# Designing a nanobody against the endoribonuclease YbeY

Let us begin with an aspartate, a negative charge lying on a strand among tyrosine, phenylalanine and leucine side chains. It belongs to our target, the bacterial endoribonuclease YbeY. Every structure and every change in binding described here is predicted, and none is measured.

Here is the target: MTEGGTVSEVSPYEITVSGRLGALQHADVRAAVARVFDGEGRAVVLSVTFVGRDTMRCLNATHKDHDWPTDVLAFALTDPCGRTAGDVYVCPWIAAREARQRGLPLREELLRLVIHGALHALGYDHPDDAGRTRSPMWRRQERYVGMLA

And here is the starting nanobody: QVQLVESGGGLVQAGDSLTLSCAASGRTPIVRDMGWFRQHPGKEREFVASIHWLAGITYYADSVKGRFTISRDDVKNMVYLQMNSLKPEDTAVYYCAANLPGRWATDAGGYKYWGQGTQVTVSS

The predicted pose of the binder on its target:
């Protein structure tokens, strides 16, 4: 492609996407995260890794004392020099199951989990109970999901 | 629990190459990074290189960038450090190490699992 009259916007963010996800492209994941960072006016270096059910079970057991898989785990990281980063792990198998049970499009559910993880990496949190969907974080999440659907 | 065993250290001359190996046993997918630190005589351990186990992202200290390469073999649960263009300043005990999710790759204090170390000596 020649460097002509078309300007391709290059993301200023460091977003690394790993793992296999057949229906959703890694570029879609990067775009979703970039949308969150733009909307929040701040960013972290982010790793988003798609993992299988067994790997997610191991991650969740190690860090939540829960011996079962979950759809997303997110970590906000700060090194001793104050630089911030984040890790997000998503399990597409669990996401597909949840999407089917709720009658939701799988693509939207995967993007929701990515956005959820990005917000956690920025330091947002929510209650674990029914108040989760009424939280300020949830409202932000759903706004971004709506922008990308 | 992860257990780490290093090998491949030795005495070499400046300009030589050397490959360090680290065998990991246990549940490797629960670690975030596996990597190498080194300790010069009378000094604290310093970060050398690491690889994010699940994502494959690599990090290098500035002093080794372009000369050292970290890699992994997922089937054998091995991590390798290829050290090229060795200098006397690279003389140190090299330690294989692993941390858990939630800790940054260059933060030595976050590494929970450590090998016993292997000596690398580079003579001029």
């Amino acid at each position: 492609m020649t460097e002509g009259g078309t300007v391709s916007e290059v993301s200023p963010y460091e977003i690394t996407v790993s793992g296999r996800l057949g229906a959703l492209q890694h570029a879609d994941v990067r775009a979703a995260v970039a949308r969150v960072f733009d909307g929040e006016g701040r960013a972290v270096v982010l790793s988003v890794t798609f993992v299988g059910r067994d790997t997610m079970r191991c991650l969740n057991a190690t860090h939540k004392d829960h011996d079962w898989p979950t759809d997303v785990l997110a970590f906000a990281l700060t090194d001793p020099c104050g630089r911030t980063a984040g890790d997000v792990y998503v399990c597409p198998w669990i996401a597909a199951r949840e999407a089917r049970q709720r009658g939701l499009p799988l693509r939207e559910e995967l993007l929701r989990l990515v956005i959820h993880g990005a917000l956690h990496a920025l330091g947002y949190d929510h209650p674990d109970d029914a108040g989760r969907t009424r939280s300020p974080m949830w409202r932000r999440q759903e706004r971004y999901v709506g922008m990308l659907a | 629990q992860v257990q780490l065993v290093e090998s491949g250290g030795g005495l070499v001359q400046a300009g030589d190459s050397l490959t360090l190996s680290c065998a990991a046993s246990g549940r490797t997918p629960i670690v975030r990074d596996m990597g190498w630190f080194r300790q010069h005589p009378g000094k604290e351990r310093e970060f050398v290189a690491s690889i994010h186990w699940l994502a494959g992202i690599t990090y290098y200290a500035d002093s080794v960038k372009g000369r050292f390469t970290i890699s992994r073999d997922d089937v054998k649960n091995m991590v390798y450090l290829q050290m090229n263009s060795l200098k006397p300043e690279d003389t140190a005990v090299y330690y294989c190490a692993a941390n858990l999710p939630g800790r940054w790759a260059t933060d030595a204090g976050g590494y929970k699992y450590w090998g016993q170390g292997t000596q690398v000596t580079v003579s001029s």

We number each chain sequentially, without an antibody scheme. Our aspartate is target D87, and it forms a salt bridge with R32 in the binder's CDR1, while binder I30 rests on target C58. In CDR2, H52 and L54 meet target Y89, and I57 meets target T16. In CDR3, P101 lies against target F75, W104 against target L77, D79 and A85, and D107 against target P80. All replacements are in the binder, and each mutant is built on the best design so far, the current lead.

1. We start in CDR1 with R27K/I30V. R27 has no steady partner on the target, and I30 leans on target C58. Given these replacements, the model expects essentially unaltered binding, so the starting design remains the lead. V30 keeps C58 and also meets target L59, which suggests that a smaller branched hydrophobic residue serves this helix about equally well. K27 finds no partner.

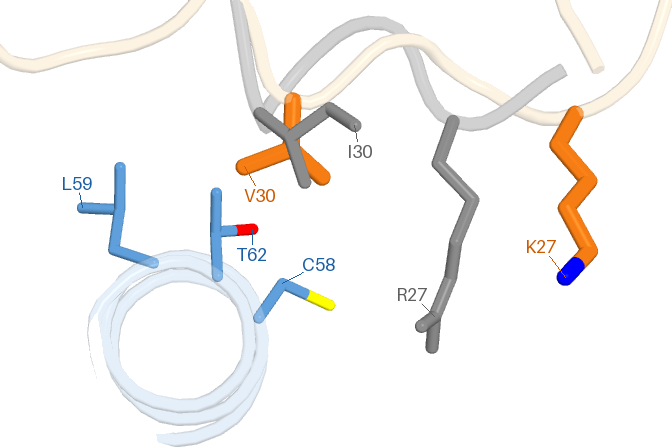
I30V and R27K with target C58, L59 and T62, showing old side chains in gray, new ones in orange and target residues in blue. Here and below, any dashes link polar atoms that lie close in one sampled model; the text goes by what most predictions agree on, which may be fewer bonds.

2. Now take M34V/R103K. M34 in CDR1 makes no lasting target contact, and R103 in CDR3 only grazes target L77. With this pair included, the binder is predicted to outbind the current lead, and we carry both forward. V34 still makes no contact and K103 still grazes L77, so the contacts do not explain the gain.

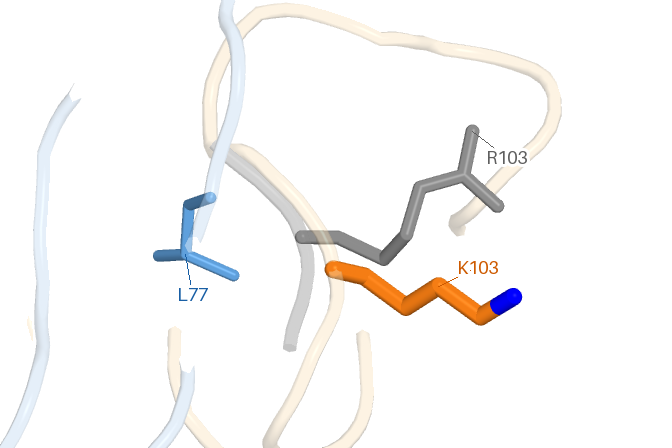
R103K beside target L77.

3. Next comes I57R/G109E. I57 in CDR2 sits against target T16, while G109 in CDR3 has no regular contact. Introducing the two sharply decreases predicted affinity. The model cannot place this mutant reliably, so we have no new contacts to read. Both replacements add a charge, and either could be responsible.

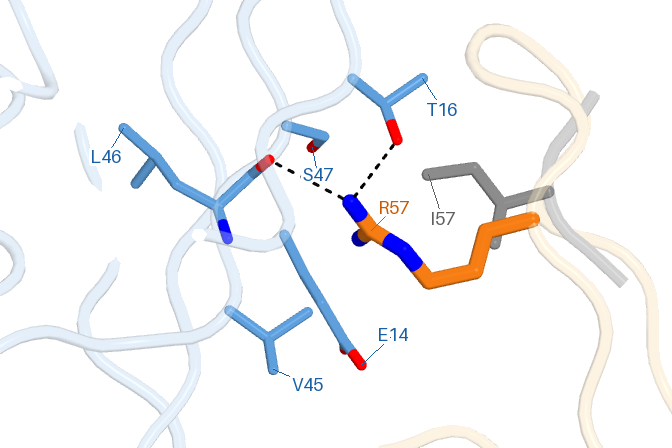
I57R with target E14, T16, V45, L46 and S47.

4. In I57R/K112A, the same replacement beside target T16 accompanies one at K112, a CDR3 residue with no steady target partner. If this mutant is tested, it is expected to come out far behind the current lead. Again no dependable binding position emerges. Arginine is the common factor, but we have not seen it alone, and its effect may depend on its companion.

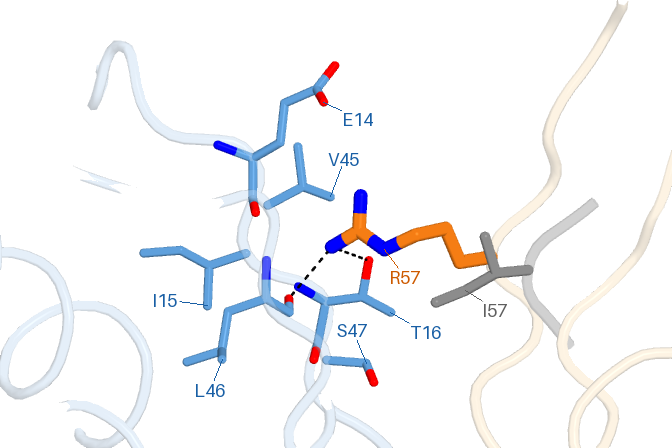
I57R with target residues including I15, T16, L46 and S47.

5. Consider I57R/N99T, where the isoleucine on target T16 changes together with N99, another CDR3 residue without a regular contact. Given this pair, the model expects about the same binding, and we keep the current lead. R57 only brushes target T16 and L46, and T99 stays out of contact. Elsewhere, binder P29 gains target T55, and binder Y59 and T106 gain target P80, while binder L54, A55 and W104 lose target T55, S18 and L77, respectively. These trades may cancel out. Arginine can thus be accommodated, though the contacts do not tell us why it works only in this pairing.

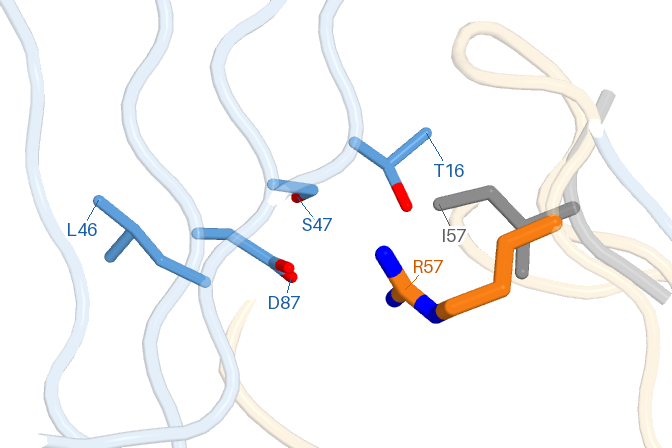
I57R with target T16, L46, S47 and D87.

6. I30F/L54I involves two loops. I30 touches target C58, and L54 in the current lead nestles among target T55, L59 and Y89. As long as both replacements are present, the binder is predicted to underperform the lead by a wide margin. F30 merely skims target L59 and T62, and I54 settles on target T49 instead. Binder H52 loses its hydrogen bond and packing with Y89, and binder A55 loses its backbone hydrogen bond to target S18. Both new residues are hydrophobic, so shape is the likely problem.

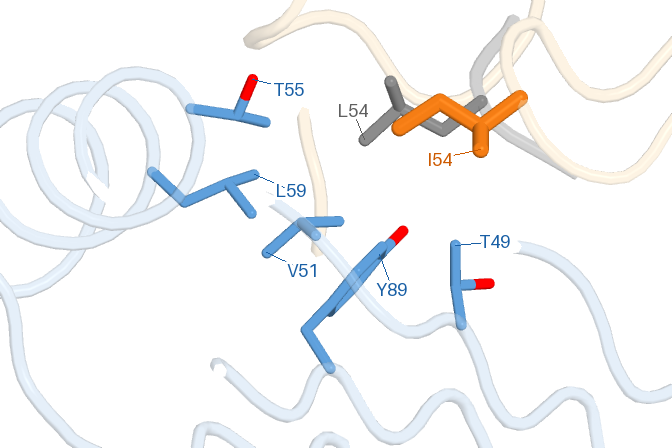
L54I among target T49, V51, T55, L59 and Y89.

7. We move to CDR3 for P101L/G102A. P101 rests on target F75, and G102 lightly touches target F75 and L77. Introducing these replacements greatly lowers the computed affinity. L101 actually reaches more of the target, meeting L59, H63, F75 and Y89, and A102 keeps the light contacts, but binder W104 loses L77. Proline restricts a backbone and glycine permits unusual turns, so the loop's shape may matter more than the added packing.

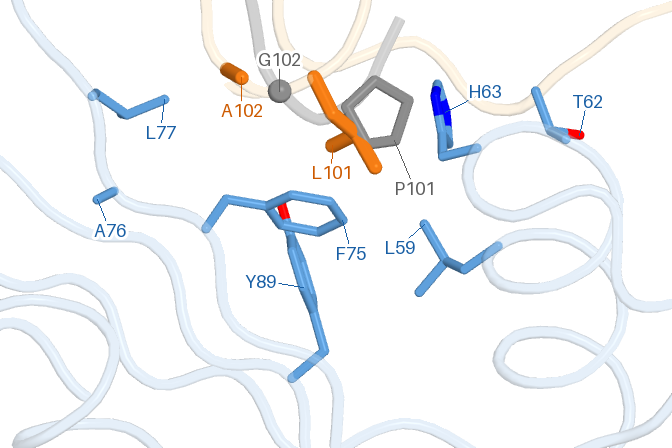
P101L and G102A with target residues including L59, H63, F75, L77 and Y89.

8. What about V31L/K112A? Neither V31 in CDR1 nor K112 in CDR3 steadily touches the target. Put to the test, this mutant is predicted to come out ahead, and it becomes the current lead. The new residues make no contact either. However, binder Y59 and T106 gain target P80 and binder P101 gains packing with target H63, while binder L54 and W104 let go of target T55 and L77. The benefit is probably indirect, through how the loops sit, and we cannot assign it to one replacement.

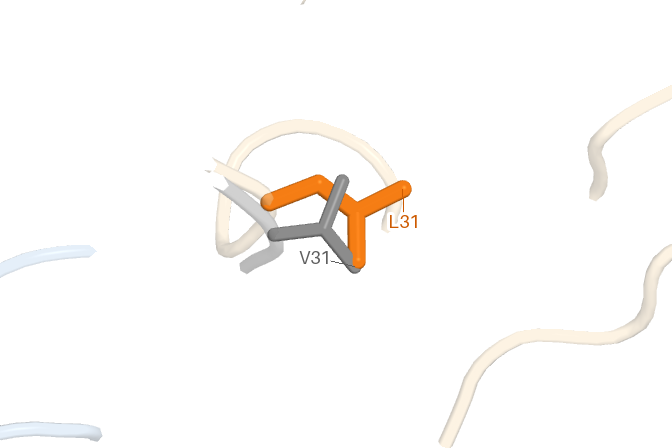
V31L, with no target residue near enough to be drawn.

9. Next is A55M/G102D. The backbone of A55, in CDR2, hydrogen bonds to target S18, and G102 lies just within reach of target F75 and L77. Given these replacements, the model expects severely diminished binding. It offers no trustworthy arrangement of the complex. Methionine may crowd the target strand, or aspartate may sit poorly where glycine meets a hydrophobic patch.

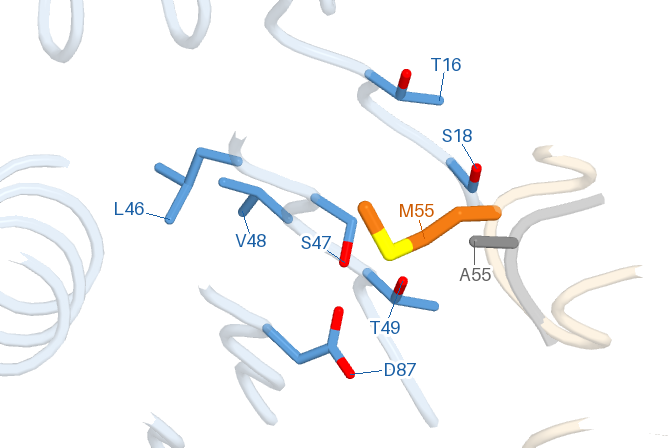
A55M laid onto the current lead's pose, with target residues including T16, S18, S47 and T49.

10. L100Y/G102K stays within CDR3. L100 grazes target T62 and H63, as G102 does target F75 and L77. With this pair included, the binder is predicted to fall far short of the current lead. Yet Y100 packs against H63, K102 hydrogen bonds to that residue's backbone, and binder R32 gains L77. These contacts do not explain the loss, though giving up glycine might strain the loop.

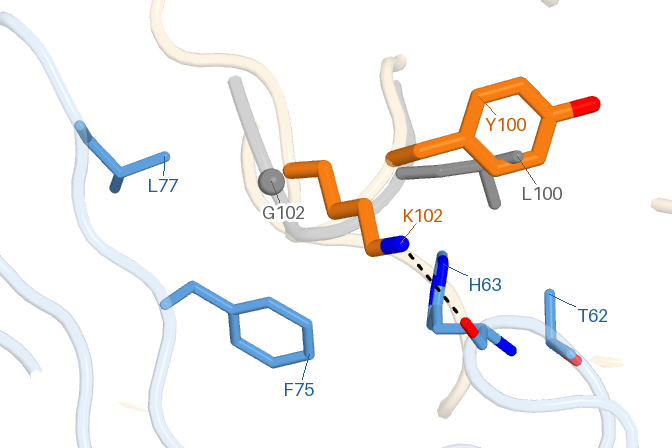
G102K and L100Y with target T62, H63, F75 and L77.

11. Now we try I30G/P101S. I30 lies on target C58, while P101 packs against target H63 and F75 and has a backbone hydrogen bond to H63. Introducing the pair cuts predicted affinity steeply. S101 retains those contacts and adds a hydrogen bond to H63, and G30 trades C58 for a backbone hydrogen bond to target T62. Binder L54 and W104 regain target T55 and L77, but binder Y59 and T106 leave target P80. Plausibly, new hydrogen bonds cannot repay lost hydrophobic packing and floppier loops.

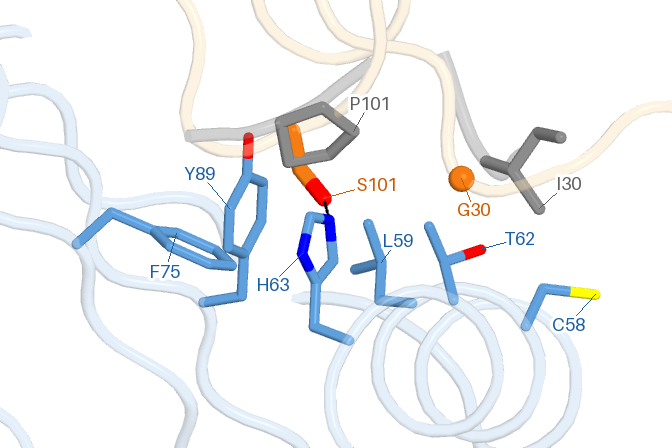
P101S and I30G with target C58, L59, T62, H63, F75 and Y89.

12. R32N/G109S brings us back to our aspartate. R32 forms the salt bridge with target D87, and G109 has no regular partner. If tested, this mutant is expected to finish far behind the current lead. Its position on the target is uncertain. Asparagine is short and neutral, so losing the salt bridge is a reasonable explanation, although G109S may contribute.

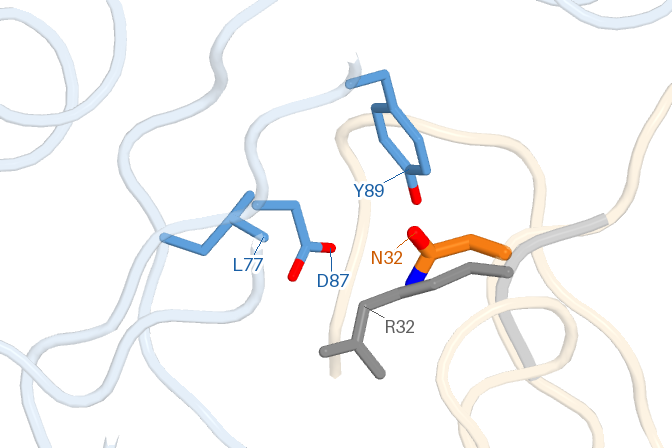
R32N with target L77, D87 and Y89.

13. In P29K/A55Y, we change a CDR1 proline that rests on target T55 and the alanine whose backbone bonds to target S18. Given both, the model expects much weaker binding. No convincing placement is found, so we can only infer that lysine loosens CDR1, or that tyrosine, perhaps like methionine earlier, is too large for position 55.

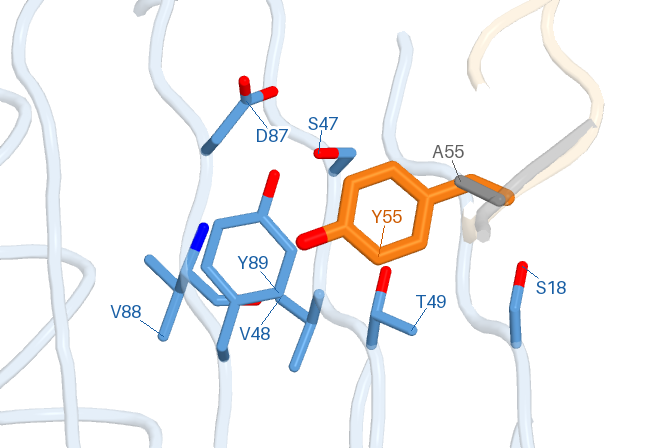
A55Y laid onto the current lead's pose, with target residues including S18, T49, D87 and Y89.

14. I30S/R32K changes the CDR1 partners of target C58 and D87. As long as it carries these replacements, the binder is predicted to trail the current lead badly. The model settles on no reliable complex. Lysine keeps the charge but lacks the reach and flat hydrogen-bonding end of arginine, while serine gives up hydrophobic surface. Either could account for the result.

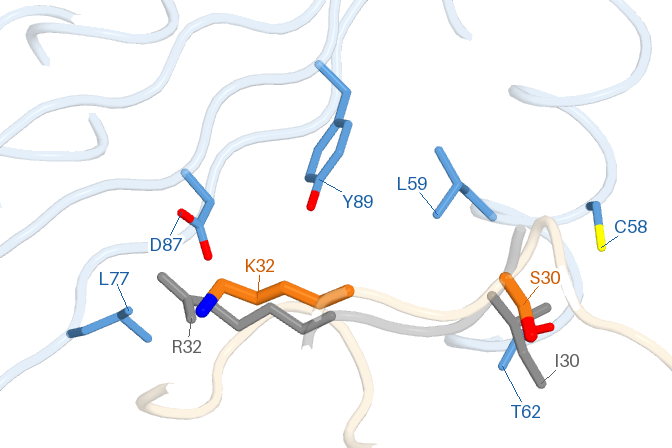
I30S and R32K with target C58, L59, T62, L77, D87 and Y89.

15. Now consider Y59F/G102A. Y59 in CDR2 lies against target P80, and G102 brushes target F75 and L77. Introducing these replacements greatly decreases modelled affinity. F59 leaves P80 and just reaches target R83, while A102 packs against F75 and binder W104 recovers L77. The lost P80 contact may matter, but so may the added methyl group at 102, which mutant 7 also carries.

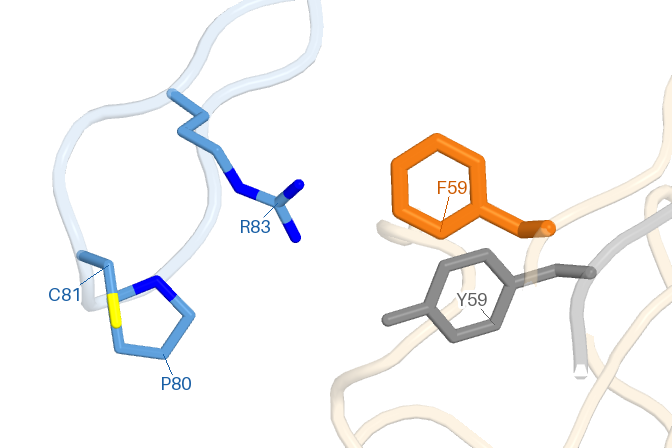
Y59F with target P80, C81 and R83.

16. R32T/G102R replaces the arginine paired with target D87 and puts one in place of the glycine near target F75 and L77. If this mutant is tested, it should, by prediction, land far behind the current lead. There is no credible bound structure to inspect. Threonine cannot form the salt bridge, and an arginine on another loop seems no substitute and may carry its own cost.

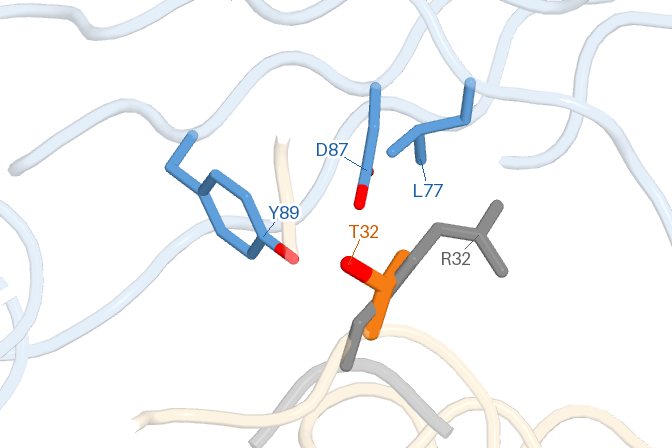
R32T with target L77, D87 and Y89.

17. Take L54F/G102N. L54 now rests on target Y89, and G102 still skims target F75 and L77. Given this pair, the model expects greatly diminished binding. The binder shifts, with F54 meeting target T49, T55 and Y89, and N102 meeting F75. Binder R32 and W104 gain L77, but binder H52 abandons Y89 for a hydrogen bond to target D87, and binder A55 loses target S18. Mutant 6 loses the same H52 and A55 contacts, which suggests that leucine at 54 helps to seat CDR2.

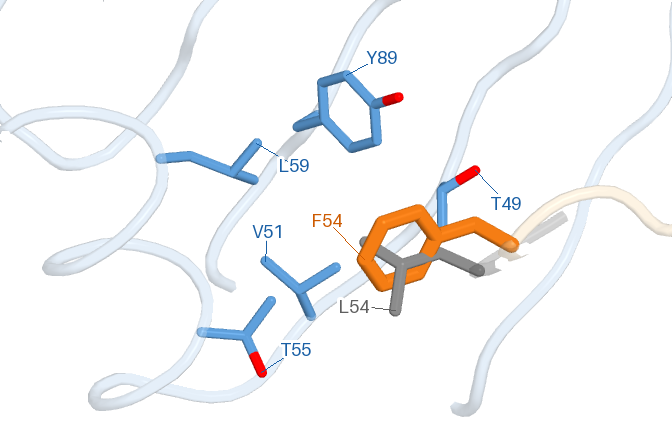
L54F among target T49, V51, T55, L59 and Y89.

The best design overall is therefore mutant 8, which carries V31L/M34V/R103K/K112A and is predicted to bind far better than the starting nanobody, with a confidently modelled interface.

Here is its sequence: QVQLVESGGGLVQAGDSLTLSCAASGRTPILRDVGWFRQHPGKEREFVASIHWLAGITYYADSVKGRFTISRDDVKNMVYLQMNSLKPEDTAVYYCAANLPGKWATDAGGYAYWGQGTQVTVSS

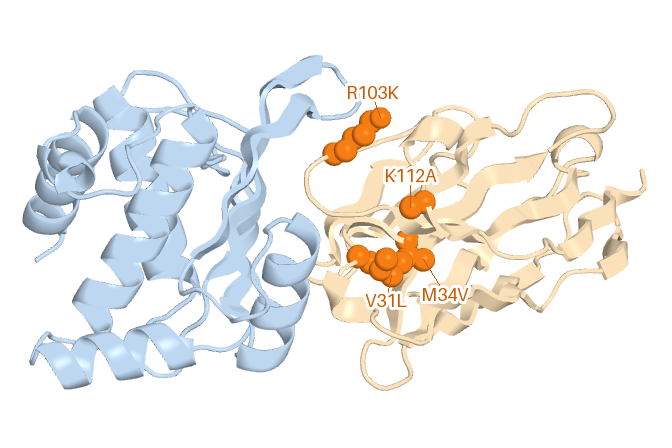
The whole final complex, with the target in pale blue, the binder in pale orange and the side chains that differ from the start as orange spheres.

So what does this target want? At the strands, the predictions favor an arginine at binder position 32 to pair with target D87, with histidine at 52 and leucine at 54 holding target Y89. They favor a small residue at 55, its backbone bonded to target S18, and isoleucine at 57 on target T16. Along the helix, they keep proline at 29 on target T55 and accept isoleucine or valine at 30 on target C58. In CDR3, they favor proline at 101 against target H63 and F75, followed by glycine. Binder W104 covers target D79, P80 and A85, with binder Y59 and T106 also closing around P80.

The predictions argue against replacing binder R32 or G102, putting bulk at 55, or reshaping L54 or P101. They also discourage aromatic or very small residues at 30, and make arginine at 57 a gamble. Because replacements come in pairs, each of these remains an inference. Extra contacts alone are a poor guide, since both predicted gains come from positions with little or no target contact, with the main interface residues left in place.